The target is a flagellar operon protein from Eubacteriales: MGGSFNQVLTQKLAGDLKFSQHARERLKSRNIELSSTDMNNIQNAVNKAREKGARDSLILMPDLALVVSIKNNTVITAVDGQHLKENIFTNIDSAVIV

The starting binder is an antibody Fv: VH: QVQLQESGAEVMKPGASVKISCKATGYFSDYYTDEWVKQRPGHGLEWIGEIDLDNLNTYYNEKFKGKATFTADTSSNTAYMQLSSLTSEDSAVYYCARNEDIDTYWGQGTTLTVSS VL: DIELTQSPATLSVTPGDSVSLSCRASQSVELQLHWYQQKSHESPRLLIKYAFIRDSGIPSRFSGSGSGTDFTLSINSVETEDFGMYFCQQSFKDPLTFGGGTKLEIK

In silico complex, binder last:
Amino acid sequence: MGGSFNQVLTQKLAGDLKFSQHARERLKSRNIELSSTDMNNIQNAVNKAREKGARDSLILMPDLALVVSIKNNTVITAVDGQHLKENIFTNIDSAVIV
Amino acid sequence: QVQLQESGAEVMKPGASVKISCKATGYFSDYYTDEWVKQRPGHGLEWIGEIDLDNLNTYYNEKFKGKATFTADTSSNTAYMQLSSLTSEDSAVYYCARNEDIDTYWGQGTTLTVSS
Amino acid sequence: DIELTQSPATLSVTPGDSVSLSCRASQSVELQLHWYQQKSHESPRLLIKYAFIRDSGIPSRFSGSGSGTDFTLSINSVETEDFGMYFCQQSFKDPLTFGGGTKLEIK
């Protein structure tokens, strides 16, 4: 039977995610490269947030978080992981973890 | 650092229109938005809406559609909010706030008094 | 619209006390919950963003916790400059909404 129409449409929409210059500079300064798997997970999280009607989302990764504008389909910045490590176990209940 | 300077206090008659400005200095991001917030005693803080300053899209709280109109002059880094058909319910302090990265900067506030 | 309910409405404390302020959302806002301080005749000042991240220049005595619908701002050893109003604000869905505030005042 092959993949569903919704799955194909979702993958095409996931290819539209943009990174601001600031976000790219933050990732570069931390020597972070996002794998194709990371990108797929981020894009799936963005699509889920859009389905919920969210305007923005904080997407959590092991050593950083991405702030994403759902309205503009744009990663705005990356947040330093020092504060995240101390708070991830006590504050993560409903955020998207990738 | 971003600094926001709003236009000065206004005293207006009912039925008039007013345009409040918000001038930004010192920003470097390629992505930012300006938010507009109303504050009245006893009513707390109310979000009026926002303007995305890289594409000029506007988003309004339904409560303020038809009341508020956002524009911007990106060459002067100035955002504007026009309030139309003023009534005493529009008497408030109006703030602009700029989201740049994950930081938020606030203007000093513009006091609007609408009196008959 | 997402309603944010803050409690208590007023906290009367002595400098040096530690306090917790509550913000409850009518539906999940995930981590998109922010805390502001506002002193009389001043603009709001961002304290905590995304539930737990201190804004630049905010003293470490301020901390935030929570996710989803229940959030807490904690002030460890309140100082005299901390008295004023505290608001939570959600950025999860339009329209953005604010809580009614908690007044922190000297006992």
């Amino acid at each position: 039977m092959g993949g569903s129409f919704n799955q194909v449409l979702t993958q095409k929409l996931a290819g539209d995610l943009k990174f601001s210059q600031h976000a790219r500079e933050r990732l570069k300064s931390r020597n972070i490269e996002l794998s194709s798997t990371d990108m797929n997970n981020i894009q799936n999280a963005v699509n889920k947030a859009r389905e919920k009607g969210a305007r923005d989302s904080l997407i959590l990764m092991p050593d950083l978080a991405l702030v994403v504008s759902i309205k503009n389909n744009t990663v705005i910045t990356a947040v330093d992981g020092q504060h995240l490590k101390e708070n991830i176990f006590t504050n993560i209940d409903s955020a998207v973890i990738v | 650092q971003v600094q926001l300077q709003e236009s000065g206090a206004e005293v207006m008659k009912p039925g008039a229109s007013v345009k409040i400005s918000c001038k930004a200095t010192g920003y470097f991001s390629d992505y930012y938005t300006d938010e507009w917030v109303k504050q009245r005693p006893g009513h707390g803080l109310e979000w009026i809406g926002e303007i995305d300053l890289d594409n000029l899209n506007t988003y309004y709280n339904e409560k303020f559609k038809g009341k508020a109109t956002f524009t911007a002059d990106t060459s002067s880094n100035t955002a504007y909010m026009q309030l139309s058909s003023l009534t005493s319910e529009d008497s408030a302090v109006y703030y602009c706030a700029r989201n740049e990265d994950i930081d938020t900067y606030w203007g000093q506030g513009t006091t609007l008094t609408v009196s008959s | 619209d997402i309603e944010l309910t803050q409690s208590p409405a007023t906290l009367s404390v002595t400098p040096g006390d530690s306090v917790s302020l509550s913000c409850r959302a009518s539906q999940s806002v995930e981590l998109q919950l922010h805390w502001y301080q506002q002193k009389s005749h001043e603009s709001p000042r961002l304290l905590i963003k995304y539930a737990f991240i201190r804004d630049s220049g905010i003293p470490s005595r301020f901390s935030g916790s929570g996710s989803g619908t229940d959030f807490t701002l904690s002030i460890n050893s309140v100082e005299t400059e901390d008295f004023g109003m505290y608001f939570c604000q959600q950025s999860f869905k339009d329209p953005l909404t604010f809580g009614g505030g908690t007044k922190l005042e000297i006992k």

The site combines a charged stretch (K52, R55, D56, with K71 nearby), hydrophobic strand residues (L58, V67, I76, V79) and a polar edge (S20, Q21, H22). Antibody residues are marked HC or LC for heavy or light chain and numbered sequentially along each; unmarked residues are the target's. All structures and binding effects here are computed, and only experiments could confirm them. Each step modifies the template, the best design so far.

Step 1 combines HC D101→E, LC S91→E and LC F92→I. HC D101 hydrogen-bonds to H22 and T77, LC S91 grazes R55 and D56, and LC F92 lies against K52 and A54 while pairing backbones with R55. The result is a predicted loss. No reliable pose emerges, so the cause stays open.

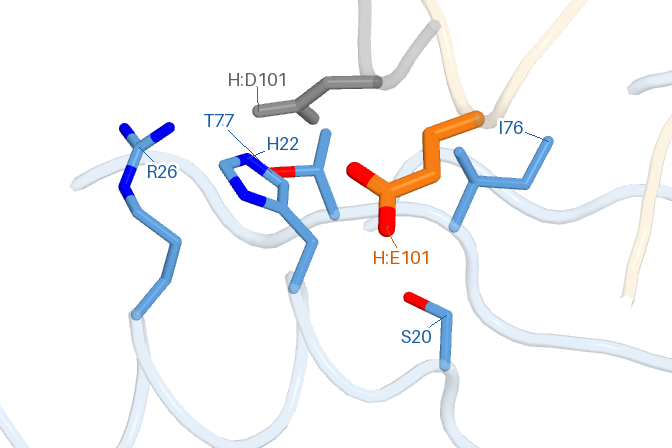
HC D101→E near H22, R26 and T77, with the old side chain gray, the new one orange and target residues blue. The close-ups each come from a single predicted structure, whose polar contacts are dashed; the description keeps to bonds found in a majority of the models.

Step 2 tries HC D30→Y, HC D101→W and LC L96→K, where the originals touch S20 and Q21, H22 and T77, and R55, respectively. The variant is predicted to bind worse. Its placement is uncertain, though a lysine beside R55 could be repelled.

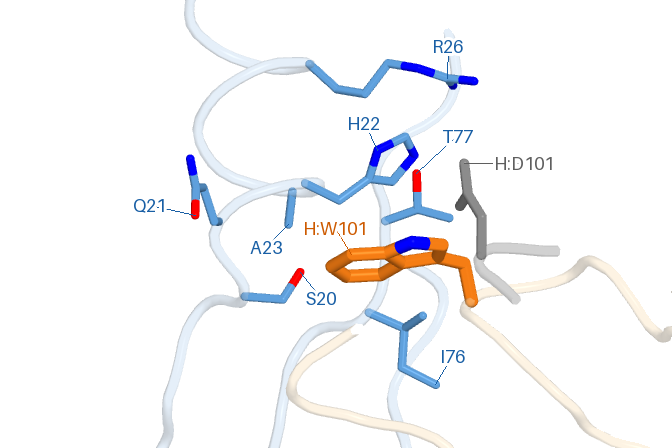
HC D101→W beside S20, H22, I76 and T77.

Step 3 brings HC Y59→W, LC L31→I and LC S91→D. The tyrosine rests on K71, the leucine meets L58 and A95, and the serine skims R55 and D56. This design underperforms in silico, without a dependable structure. As in step 1, an acid near D56 may be unwelcome.

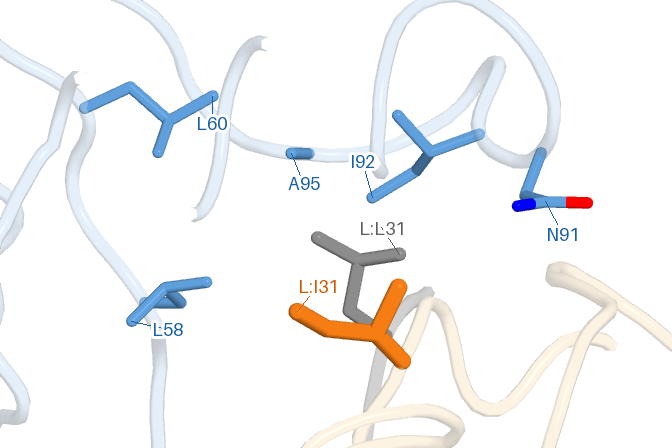
LC L31→I among L58, I92 and A95.

Step 4 pairs HC D52→N, at a hydrogen bond to N72, with LC E30→D, at a salt bridge to K52. The modelled interface improves, and this becomes the template. LC D30 keeps the bridge. HC N52 only brushes N72, but HC N55 now hydrogen-bonds to it and HC Y31 reaches T74, while LC F52 leaves N91. Rearrangement around N72 may help, though neither replacement is tested alone.

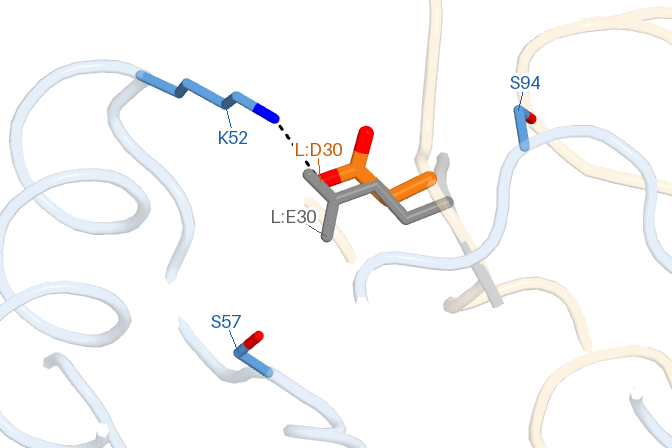
LC E30→D with K52, S57 and S94.

Step 5 makes LC L31→I and LC F52→K. In this template the leucine touches I92, and the phenylalanine nestles among L58, L84, N87 and I88. The pair is predicted to diminish binding. The geometry is unresolved, but putting a charge in that largely hydrophobic patch is plausibly costly.

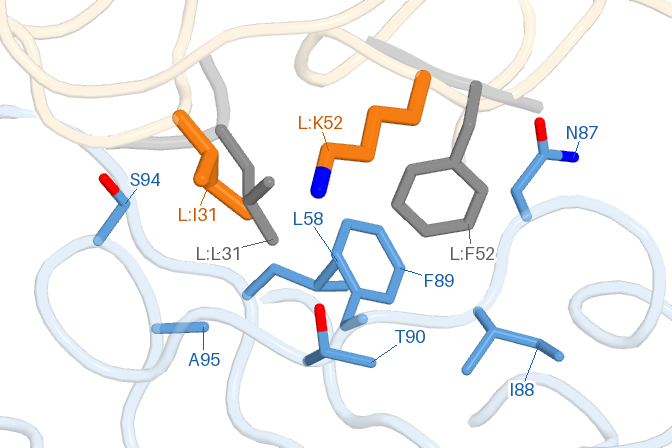
LC F52→K and LC L31→I near L58, N87 and I88.

Step 6 introduces LC Q32→K, LC F92→Y and LC L96→T. The glutamine hydrogen-bonds to the D56 backbone, while the other two cover K52, A54 and R55. A large predicted loss follows, with no trustworthy pose. Added positive charge and thinner packing along this mostly basic stretch might both contribute.

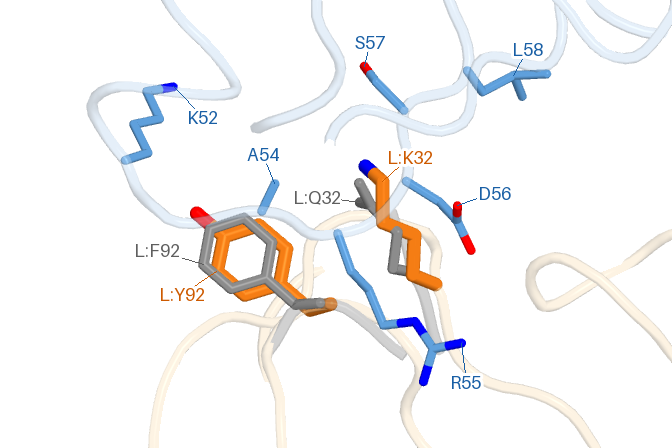
LC F92→Y and LC Q32→K along K52, R55 and D56.

Step 7 tests HC Y27→F, HC E35→D and LC L31→S. The old residues respectively graze H22, form a salt bridge with R55 and contact I92. The design is predicted to bind worse and cannot be placed reliably. Perhaps the shorter acid reaches R55 poorly, or serine gives up useful hydrophobic contact.

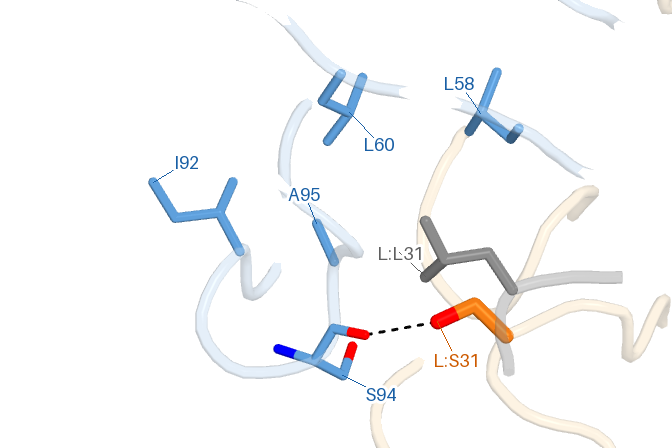
LC L31→S near L58, L60 and I92.

Step 8 combines HC Y27→H, HC D30→T and HC I102→T. The tyrosine skims H22, the aspartate touches S20 and hydrogen-bonds to the Q21 and H22 backbone, and the isoleucine meets V67. The trio underperforms in silico. Disturbed backbone bonds are one possibility, but there is no firm model to check.

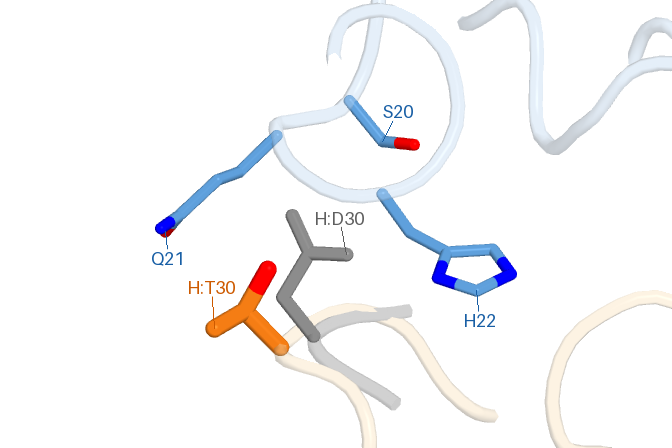
HC D30→T facing S20, Q21 and H22.

Step 9 is a single replacement, LC Q32→L, of the glutamine bonded to the D56 backbone. It is predicted to boost binding and joins the template. Leucine lies against D56 and S57, while LC L31 gains contact with L58 and LC D94 with R55. Nonpolar packing seems worth more here than a hydrogen bond that must compete with water.

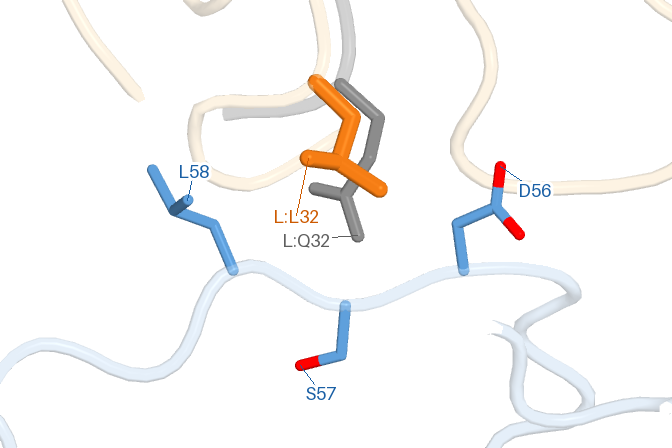
LC Q32→L against D56, S57 and L58.

Step 10 makes HC N99→K, HC D101→H and LC L32→E. The asparagine has no stable partner, the aspartate engages H22, T77 and now R26, and the leucine covers D56 and S57. The modelled interface deteriorates. HC K99 sits near R55, which loses its bridge to HC E35, and LC E32 approaches D56 while bonding to the L58 backbone. HC H101 touches H22 and I76. The like-charge pairings are the likeliest culprits.

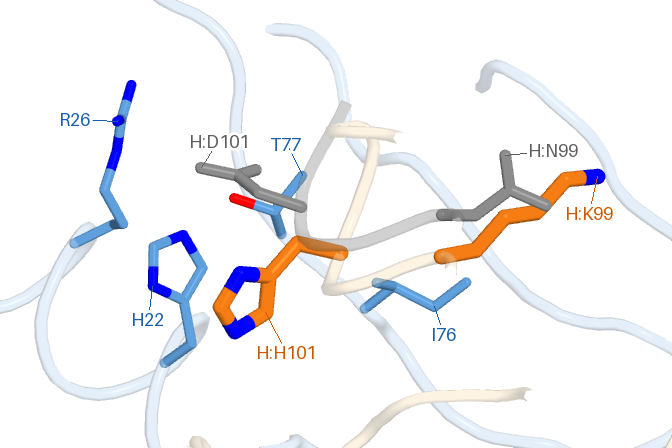
HC D101→H and HC N99→K, with H22, R26, I76 and T77.

Step 11 tries HC N52→G, HC I102→G and LC S91→P. The isoleucine contacts V67 and V79; the asparagine just reaches N72, and the serine R55 and D56. The variant is predicted to bind far worse, and its pose is unsettled. Glycine and proline may disturb the loop shapes, on top of the packing removed.

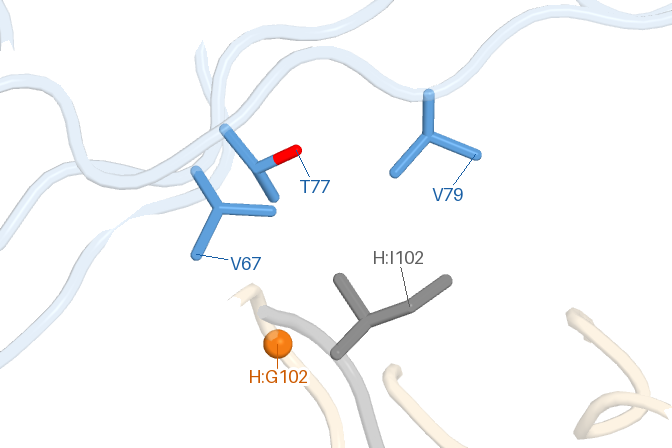
HC I102→G over V67, T77 and V79.

Step 12 introduces HC Y31→G, LC L31→F and LC Y50→N. HC Y31 hydrogen-bonds to S69 and N72 and lies on T74 and I76, LC L31 touches L58 and L60, and LC Y50 covers L58 and V67. The predicted loss is large. No credible pose results, but removing both tyrosine rings probably strips away much of the buried surface.

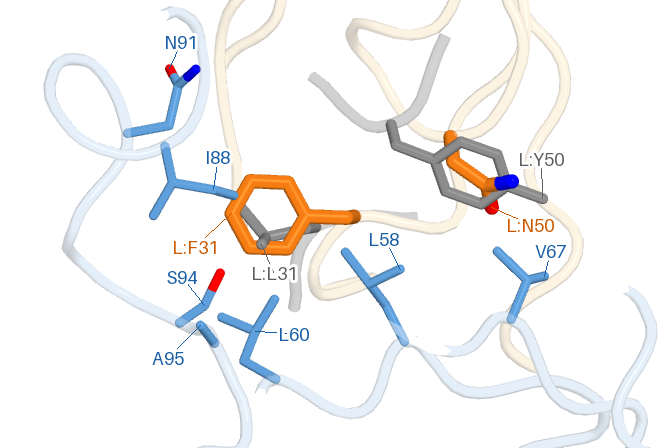
LC L31→F and LC Y50→N around L58, L60 and V67.

Step 13 brings HC E100→Q, HC D101→Y and LC K93→R. The glutamate lacks a steady contact, the aspartate holds H22, T77 and R26, and the lysine touches G53 and bonds to the K52 backbone. This design outperforms the template in silico and replaces it. HC Y101 spreads across S20, H22 and I76, LC R93 keeps the backbone bond, and HC Q100 stays unengaged. LC I53 reaches V79 and LC S67 reaches I92, while LC D94 loses packing against R55. The tyrosine's fit may contribute, although its effect is not isolated.

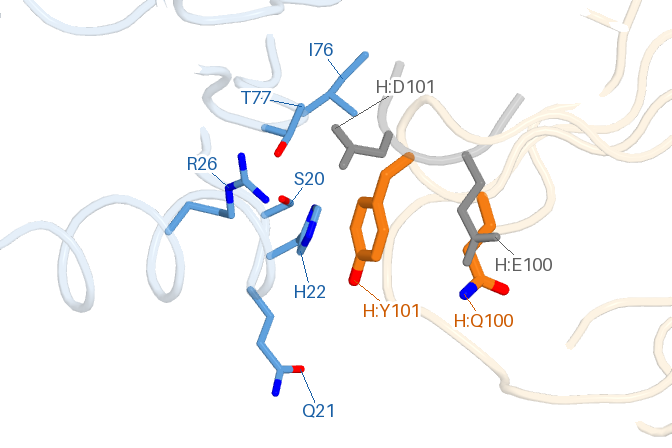
HC D101→Y and HC E100→Q near S20, H22 and I76.

Step 14 tests HC T33→L, HC D54→N and HC I102→T. The threonine has no regular partner, the aspartate bridges to K18, and the isoleucine touches V67 and T77. The outcome is a predicted gain, and all are carried forward. HC Y31 adds packing on S69, yet HC L33 merely grazes R55 and N72, HC N54 loses the bridge, and HC T102 skims V67, I76 and T77. These contacts do not explain the gain. HC I102→T also appears in step 8's loss, so its companions or background seem to matter.

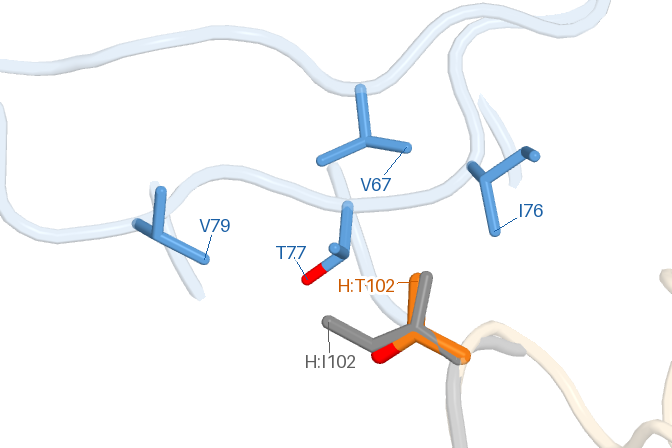
HC I102→T beside V67, I76, T77 and V79.

Step 15 combines HC E50→Y, HC Y101→N and LC S91→Q. The glutamate bridges R55 and K71, the tyrosine covers S20, H22 and I76, and the serine brushes R55 and D56. The modelled interface deteriorates sharply. HC Y50 hydrogen-bonds to K71 and LC Q91 to D56, but HC N101 retains only H22, and HC N52 loses a bond it has formed to N72. The new hydrogen bonds probably cannot repay the lost salt bridges and ring packing.

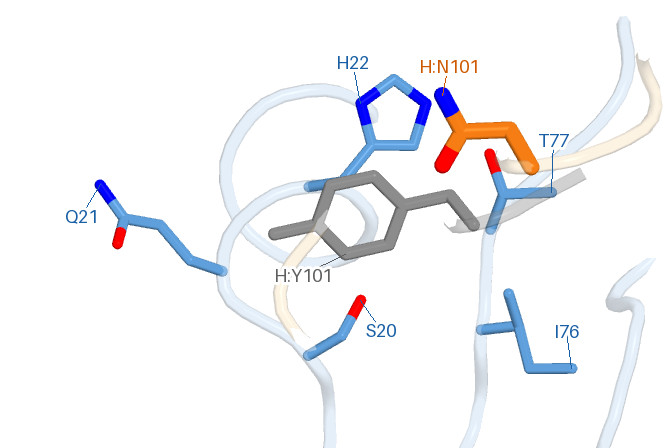
HC Y101→N with S20, H22 and I76.

Step 16 pairs HC Y59→N, where the ring rests on K71, with LC R93→H, where arginine bonds to the K52 backbone. Together they are predicted to diminish binding greatly. Neither new residue holds a contact, and the antibody shifts: HC Y31 loses its S69 bond and T74 contact, and LC D30 its K52 bridge. One or both original side chains may help fix the orientation.

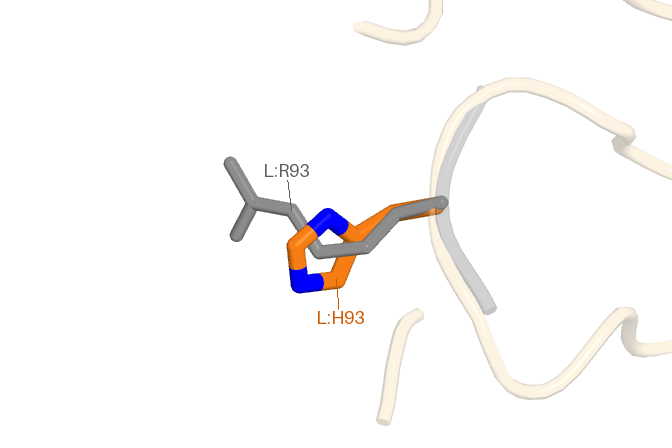
LC R93→H, with the old binder laid onto the new pose and no target residue near enough to draw.

The best design comes from step 14 and also carries the replacements of steps 4, 9 and 13: VH: QVQLQESGAEVMKPGASVKISCKATGYFSDYYLDEWVKQRPGHGLEWIGEINLNNLNTYYNEKFKGKATFTADTSSNTAYMQLSSLTSEDSAVYYCARNQYTDTYWGQGTTLTVSS VL: DIELTQSPATLSVTPGDSVSLSCRASQSVDLLLHWYQQKSHESPRLLIKYAFIRDSGIPSRFSGSGSGTDFTLSINSVETEDFGMYFCQQSFRDPLTFGGGTKLEIK

It is predicted to bind far better than the start, with moderate confidence in the modelled interface.

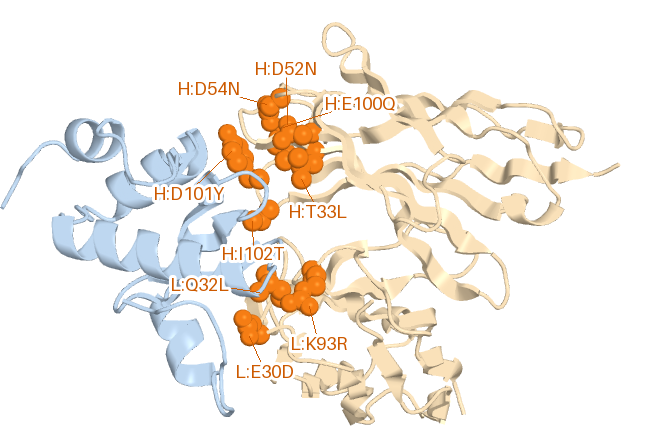
The final complex, with the target pale blue, the antibody pale orange and side chains that differ from the start as orange spheres.

The predictions favor acids facing the target's basic residues: HC E35, HC E50 and LC D94 around R55, the latter two also reaching K71, and LC D30 at K52. They favor aromatic rings at HC Y31 and HC Y101 by I76, HC Y59 on K71, LC Y50 over L58 and V67, LC F52 by L84, and LC F92 along K52 and A54. Leucine suits LC 31 and LC 32, the latter being the only replacement tested alone, and LC 93 appears to want a long donor that reaches the K52 backbone. With the caution that grouped replacements require, the models argue against positive charge near R55, acids near D56, shrinking the contact aromatics, and new glycines or prolines in the binding loops. Every design replacing LC S91 is predicted to bind worse, so serine remains the safer choice there.